A nanobody against a Roadblock/LAMTOR2 domain protein

The nanobody covered one face of the N-terminal helix of a Roadblock/LAMTOR2 domain-containing protein from Thiosocius teredinicola, along with neighbouring strand and loop residues. This surface mixes small hydrophobic side chains with positively charged ones.

Target sequence: MNAKSNVKEVMNKKLKPILSELRNFSNDIEAAAVMSRDGINIASVMDDTVDPDRLGAMCASLLSLGDKTSAELKRGKLKQVLIEGEQGCILMVQIGQRAVLAVVSKPTSNLGMVFLEAKKTVKTIIDSKLI

Starting nanobody: QVQLVESGGGLVQPGGSLRLSCAASGFTLSFYFNYWVRQAPGKGPEWLSHMDPDGSDIKYTDSVKGRFTISRDNAKNTLYLQMNSLKPDDTAVYYCVAVDPIDVDLMYWGQGTQVTVSS

Backbone model:
């Protein structure tokens, strides 16, 4: 019995249905992932063109810089980061103190609906007691 | 101060039963995956059983399946291992381990409790 692999398998099995529901909420949502603030992928739903470990590393860097920026400008604890590009958005929303929900959406998405569904998903994950 | 303290070990005859307890302090046991691990003399650690944070995912290694039962009392912040039909091969130090579901490299270990099964 490999404890580390087993923990990862159970977390993935329990979080993936929640992430799938979020992704299926809208055609504009292309990917969703739960990761640690340090970039460890915990669970994800995304196609084969996205590397979850690279996404995690990039998000960890952005969150670290966001933390420093928020602290420097006295805005307090970081709550979320939005990256809006020409081909869509990447939204990172805090799950408690140690984890993050990342959502990747198309450029034509209704950002208000994406934020709302992301926040509902975070609440579902918190209520599940897994994190 | 984070601590896991095992108790309930001892000397028991083959076919007997023991119930191990693992009391956690300084943190909430149900926020972690909880494991029972044993180490027999001259052998590597054997990861026997786990329970996930909400208690719905429980697994056993084949050597103890059907004989050992993991359970947790969240109000007492305590993990249990009921050991039935004990065999001499079950002789080992038994450890309680809490594994972080977010960073699986982060683990808390108890000091262990000795179980000896002999005539």
């Amino acid at each position: 019995m490999n404890a580390k692999s087993n923990v990862k398998e159970v977390m993935n099995k329990k979080l993936k249905p929640i992430l799938s529901e979020l992704r299926n909420f809208s055609n504009d949502i292309e990917a969703a992932a739960v990761m640690s603030r340090d970039g460890i992928n915990i669970a994800s739903v995304m196609d084969d063109t996205v590397d979850p470990d690279r996404l995690g590393a990039m998000c960890a860097s952005l969150l670290s810089l966001g933390d420093k920026t928020s602290a420097e400008l006295k805005r307090g604890k970081l709550k979320q980061v939005l990256i809006e590009g020409e081909q869509g958005c990447i939204l990172m929303v805090q799950i408690g103190q140690r984890a993050v929900l990342a959502v990747v959406s198309k450029p034509t998405s209704n950002l208000g609906m994406v934020f709302l569904e992301a926040k509902k998903t975070v609440k579902t994950i918190i209520d599940s007691k897994l994190i | 101060q984070v601590q896991l303290v095992e108790s309930g070990g001892g000397l028991v005859q083959p076919g007997g039963s023991l119930r191990l307890s693992c009391a956690a302090s300084g943190f909430t046991l149900s926020f972690y995956f909880n494991y029972w691990v044993r180490q027999a003399p001259g052998k590597g650690p054997e990861w026997l059983s786990h329970m996930d944070p909400d208690g719905s995912d429980i697994k056993y290694t084949d050597s103890v399946k059907g004989r050992f039962t993991i359970s947790r009392d969240n109000a007492k912040n305590t993990l249990y291992l009921q050991m039935n039909s004990l065999k001499p091969d079950d002789t080992a130090v038994y450890y309680c381990v809490a594994v972080d579901p977010i960073d699986v490299d982060l683990m808390y270990w108890g000091q262990g409790t000795q179980v000896t099964v002999s005539s």

Numbering runs sequentially along each chain and follows no antibody scheme. All structures and outcomes were computed, by predicting each complex and assessing its interface, and none was measured.

The first design paired S56G in CDR2 with D105E in CDR3. The binder's Ser56 had hydrogen-bonded to target Lys14, and its Asp105 had formed a salt bridge with target Lys4. Predicted binding stayed about the same, and neither swap was kept. Glycine made no steady contact, while the longer glutamate both paired with Lys4 and lay against it, so a loss and a gain may have cancelled.

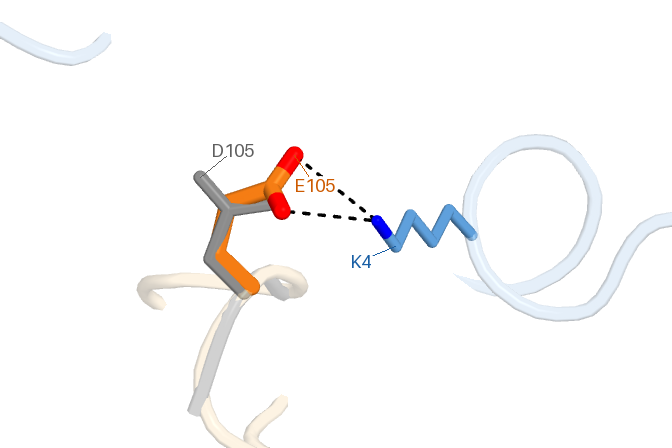
D105E beside target Lys4, with the old side chain gray, the new one orange and target residues blue. Throughout, dashed lines are the polar contacts of just the one model drawn; the text counts only contacts that most of the models share.

D54Q replaced a CDR2 aspartate that had formed a salt bridge with target Lys14. This design was predicted to bind better and became the working design. Gln54 hydrogen-bonded to Lys14 and to the backbone of target Ser128, and rested against target Leu130. Its extra length and its amide, which can both donate and accept hydrogen bonds, probably let it link the helix to the target's C-terminal tail.

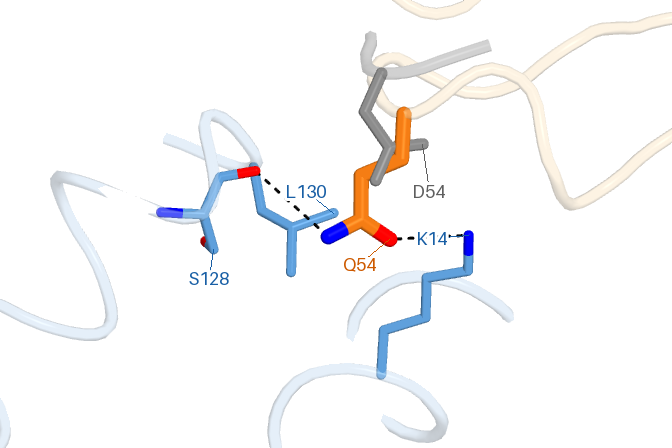
D54Q with target Lys14, Ser128 and Leu130.

Q54S exchanged that glutamine for serine, alongside S30D at a CDR1 residue that only grazed target Lys129. The pair was predicted to bind worse. Asp30 remained peripheral, while Ser54 merely brushed the target, without either hydrogen bond. Serine was probably too short, although the two swaps were not separated.

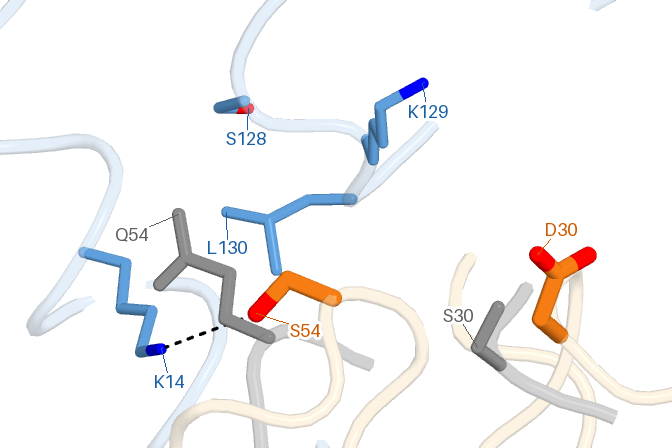
Q54S and S30D with target Lys14, Ser128, Lys129 and Leu130.

Next came D52Y and M107Q. The binder's Asp52 had paired with target Lys14, and its Met107 had lain against target Lys4. The prediction was for worse binding. Tyr52 touched target Val10 but gave up the salt bridge, Gln107 scarcely reached Lys4, and the binder's Gln54 lost both hydrogen bonds. The bulky ring may have disturbed the polar network around Lys14.

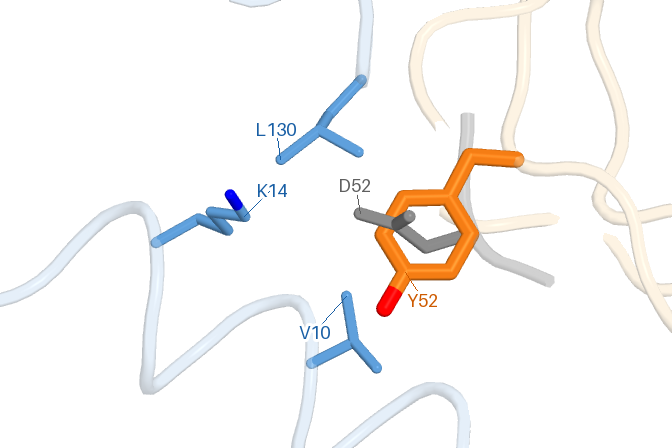
D52Y with target Val10, Lys14 and Leu130.

D57W and D100E altered two binder aspartates. In the working design, Asp57 touched target Val10 and paired with target Lys13, while Asp100 paired with target Arg98. This design was predicted to bind far worse, and no reliable complex emerged. Tryptophan removed a charge and glutamate moved one outward, but either could have been responsible.

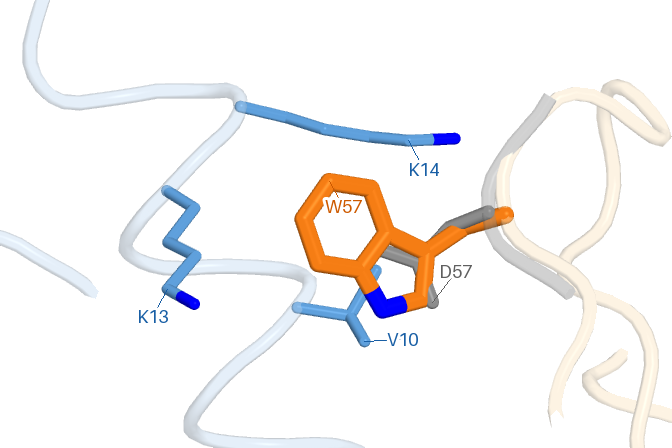
D57W with target Val10, Lys13 and Lys14.

I102W and V104Q both lay in CDR3. Ile102 had nestled among target Ser36, Ile42, Arg98 and Ile131, and Val104 against target Lys4, Val7 and Lys8. Together they were predicted to bind far worse. Trp102 reached many more target residues, including Met11, Leu15 and Val34, whereas Gln104 lost Lys8. More contact did not mean a better fit, perhaps because the ring crowded the site or the amide suited a nonpolar patch poorly.

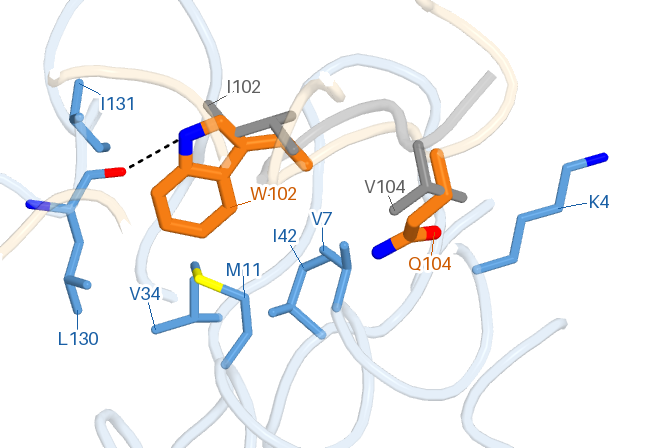
I102W and V104Q with target Lys4, Val7, Met11, Val34, Ile42, Leu130 and Ile131.

F33L shrank a CDR1 side chain that had covered target Val7, Val10 and Met11. This swap alone gave a design predicted to bind far worse. Leu33 kept both valines but missed Met11, and several nearby contacts shifted. The broad aromatic ring apparently filled this hydrophobic stretch of helix in a way leucine could not.

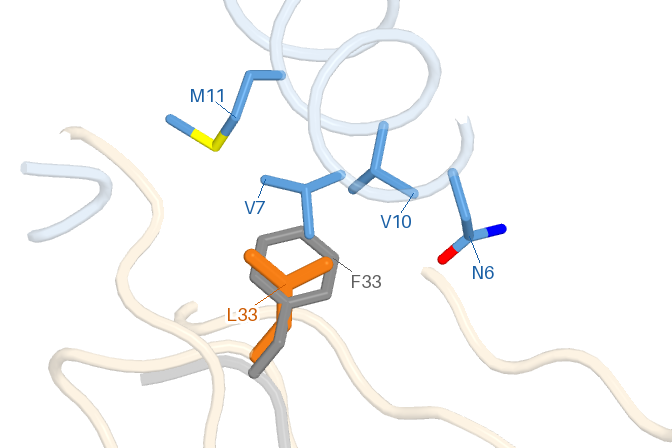
F33L with target Asn6, Val7, Val10 and Met11.

S56E and D100T changed the serine bonded to target Lys14 and the aspartate paired with target Arg98. Predicted binding was far worse. Glu56 gained a salt bridge to Lys14, but Thr100 hardly touched Arg98, and the binder's Tyr35 and Val99 lost contact with target Val7. The new ion pair evidently did not compensate, though the blame could not be assigned to one swap.

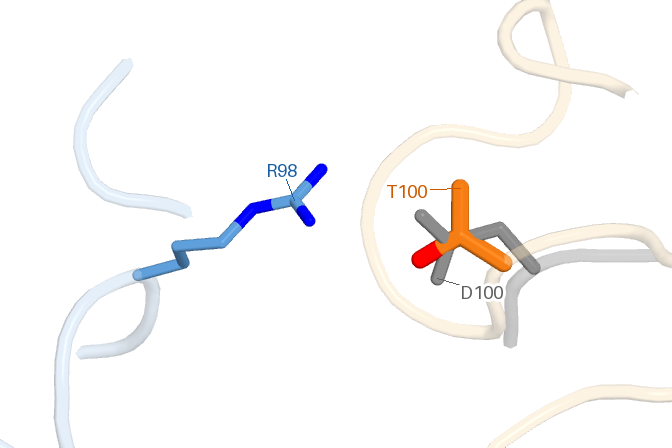
D100T beside target Arg98.

V99T and V104T each put a hydroxyl in place of a methyl group. Both binder valines had touched target Val7, and Val104 also met target Lys4 and Lys8. The design was predicted to bind far worse and could not be placed with confidence. Because threonine closely matches valine in shape, the likely cost was added polarity at one or both hydrophobic contacts.

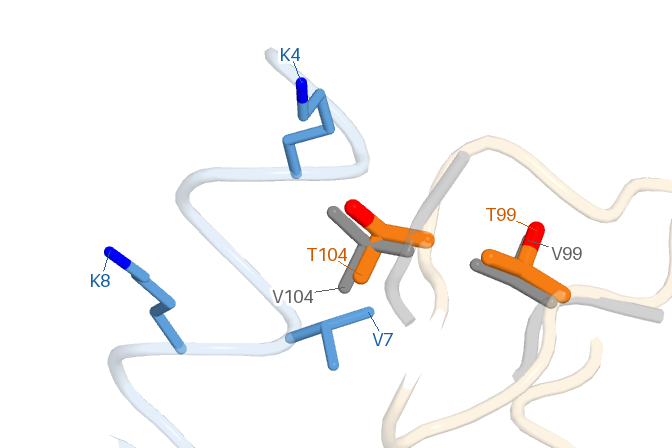
V104T and V99T with target Lys4, Val7 and Lys8.

I102L moved the branch point of the side chain lying among target Ser36, Ile42, Arg98 and Ile131. It left predicted binding essentially unchanged and was not adopted. Leu102 kept all those partners except Ser36, suggesting that the site accepted another aliphatic group of equal size.

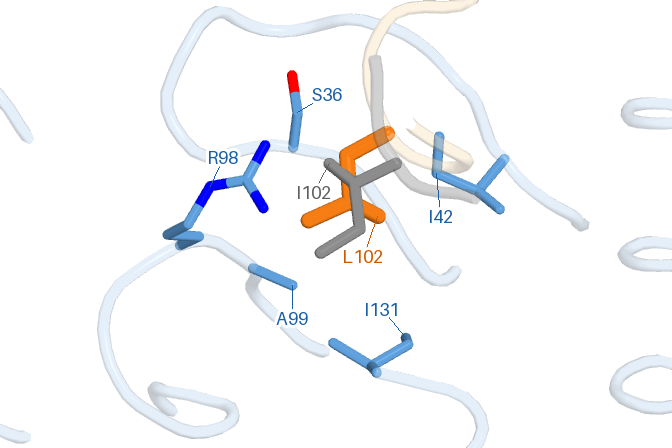
I102L with target Ser36, Ile42, Arg98, Ala99 and Ile131.

D105E returned, this time with L106I. The binder's Asp105 had paired with target Lys4, while its Leu106 had no steady contact. The combination was predicted to bind better, and both swaps entered the working design. Glu105 retained the salt bridge and added packing against Lys4, while Ile106 just grazed target Arg98. Glutamate's extra methylene may have helped, but isoleucine could also have influenced the loop's shape, and neither was tested alone.

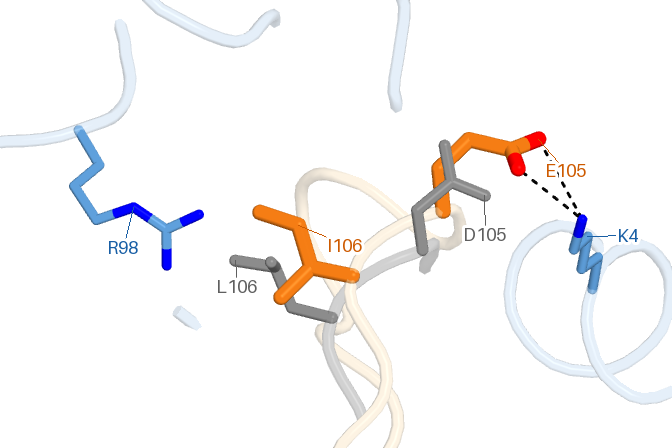
D105E and L106I with target Lys4 and Arg98.

D57Q neutralized the binder aspartate that touched target Val10 and paired with target Lys13. The resulting design was predicted to bind far worse. Gln57 made only faint contact with Val10, and the binder's Ser56 and Lys59 lost their hydrogen bonds. The carboxylate probably helped hold this part of CDR2 in place, which would also fit the earlier result with tryptophan.

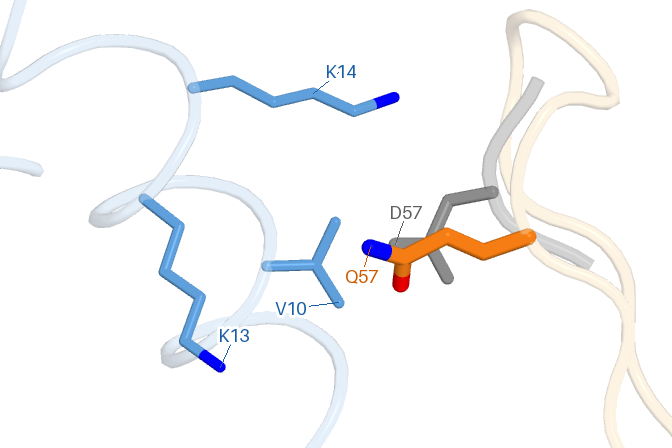
D57Q with target Val10, Lys13 and Lys14.

K59L replaced a CDR2 lysine that hydrogen-bonded to target Asn6 in the working design. It was predicted to bind about as well and was set aside. Leu59 leaned on target Met1, while the binder's Tyr35 and His50 also lost their bonds to Asn6. The new nonpolar contact may have offset these losses.

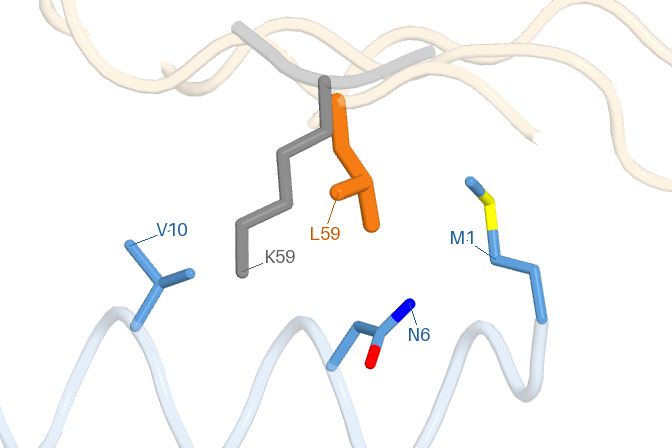
K59L with target Met1, Asn6 and Val10.

H50K changed the binder histidine bonded to target Asn6, and I102P the isoleucine set among target Ser36, Ile42, Arg98 and Ile131. Far worse binding was predicted, with no dependable binding arrangement. Lysine brought positive charge toward a lysine-rich helix, and proline restricted the CDR3 backbone, so either was a plausible cause.

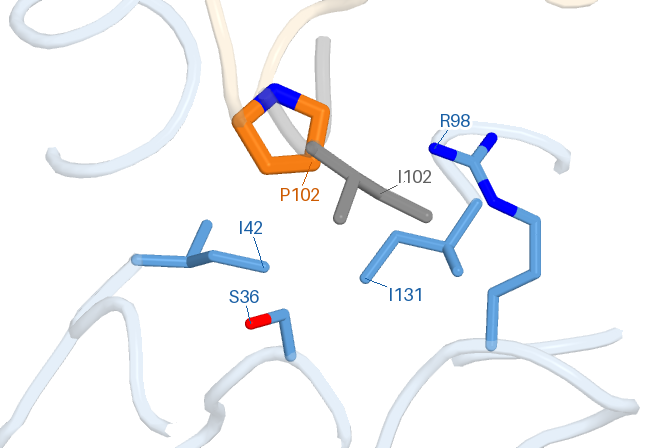
I102P, overlaid on the working design's pose, with target Ser36, Ile42, Arg98 and Ile131.

K59I and I106W replaced the lysine bonded to target Asn6 and the isoleucine that grazed target Arg98. This pair was predicted to bind worse. Ile59 touched target Met1, as leucine had, and Trp106 found no steady partner. Since leucine had been tolerated at 59, tryptophan was the likelier cause, but the contacts did not settle it.

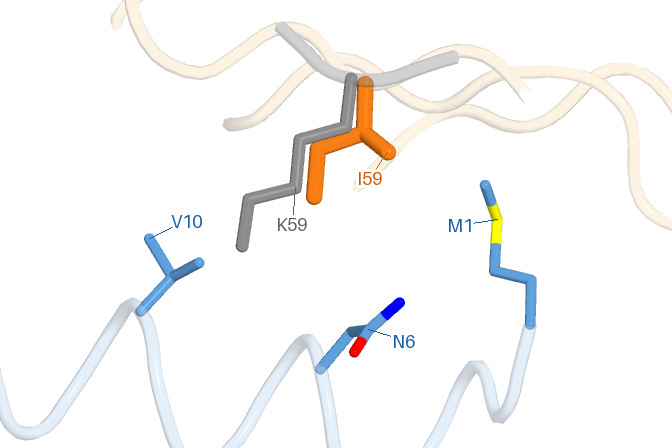
K59I with target Met1, Asn6 and Val10.

S56Y put an aromatic ring where serine had hydrogen-bonded to target Lys14. The model predicted worse binding. Tyr56 made no lasting contact, and the salt bridge from the binder's Asp57 to target Lys13 disappeared. As the design with glycine here had held level, bulk probably mattered more than the missing bond.

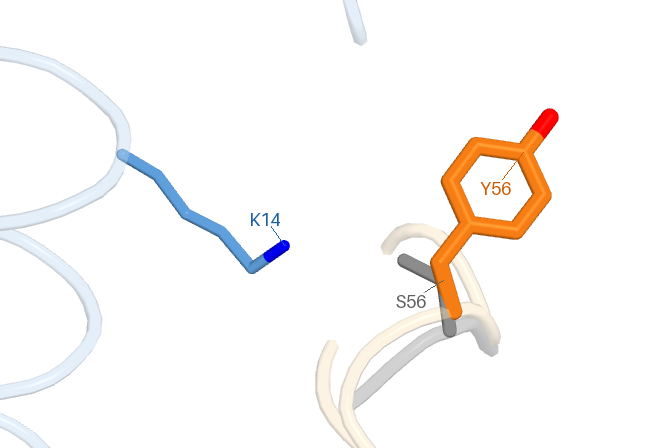
S56Y beside target Lys14.

Q54R placed arginine where glutamine had linked target Lys14, Ser128 and Leu130. It was predicted to bind far worse. Arg54 only skimmed Ser128, and the binder's Ser56 and Asp57 lost their contacts too. Repulsion from Lys14 and excess length may both have unsettled CDR2.

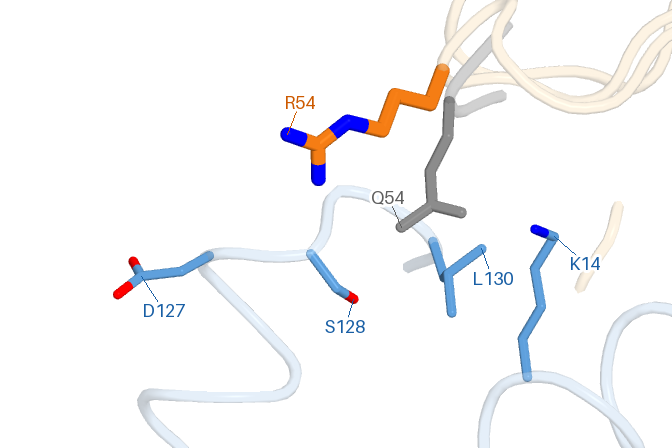
Q54R with target Lys14, Asp127, Ser128 and Leu130.

D103W enlarged a CDR3 residue that rested on target Ile40. This design was predicted to bind far worse, and its position on the target was uncertain. Despite the hydrophobic neighbour, tryptophan may have been too large, or aspartate may have supported the loop's turn; there were no reliable contacts to decide.

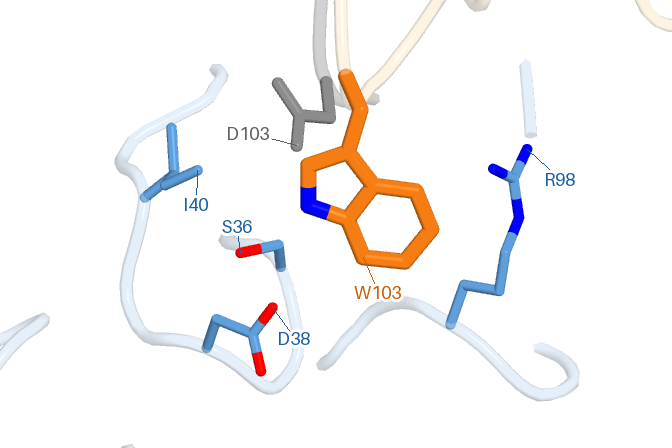
D103W with target Ser36, Asp38, Ile40 and Arg98.

The best design overall carried D54Q, D105E and L106I. It had a confidently modelled interface and was predicted to bind far better than the starting nanobody.

Final nanobody: QVQLVESGGGLVQPGGSLRLSCAASGFTLSFYFNYWVRQAPGKGPEWLSHMDPQGSDIKYTDSVKGRFTISRDNAKNTLYLQMNSLKPDDTAVYYCVAVDPIDVEIMYWGQGTQVTVSS

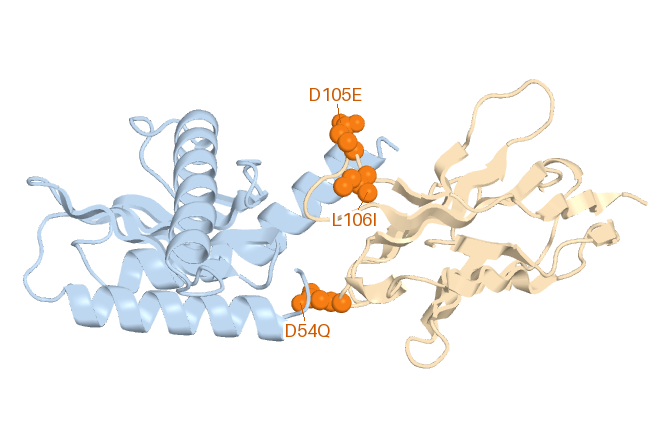
The final complex, with the target pale blue, the binder pale orange and the side chains that differ from the start as orange spheres.

The predictions favored a binder that covered the target's Val7, Val10 and Met11 with an aromatic ring at position 33, supported by valines at 99 and 104, and that placed isoleucine or leucine at 102 beside target Ile42. Around this core they favored acidic side chains facing the target's positive charges: Asp52 at Lys14, Asp57 at Lys13, Asp100 at Arg98 and Glu105 at Lys4, the last together with Ile106. Evidence was firmest for Phe33, Gln54 and Asp57, each tested singly.

Binder position 54 did best with a neutral amide long enough to join the target's helix and tail, 56 with a small residue, and 59 with either lysine or leucine. The predictions argued against positive charge near target Lys14, bulky rings at binder positions 56 and 103, and, less certainly, rings at 52 and 102 or polar groups against target Val7.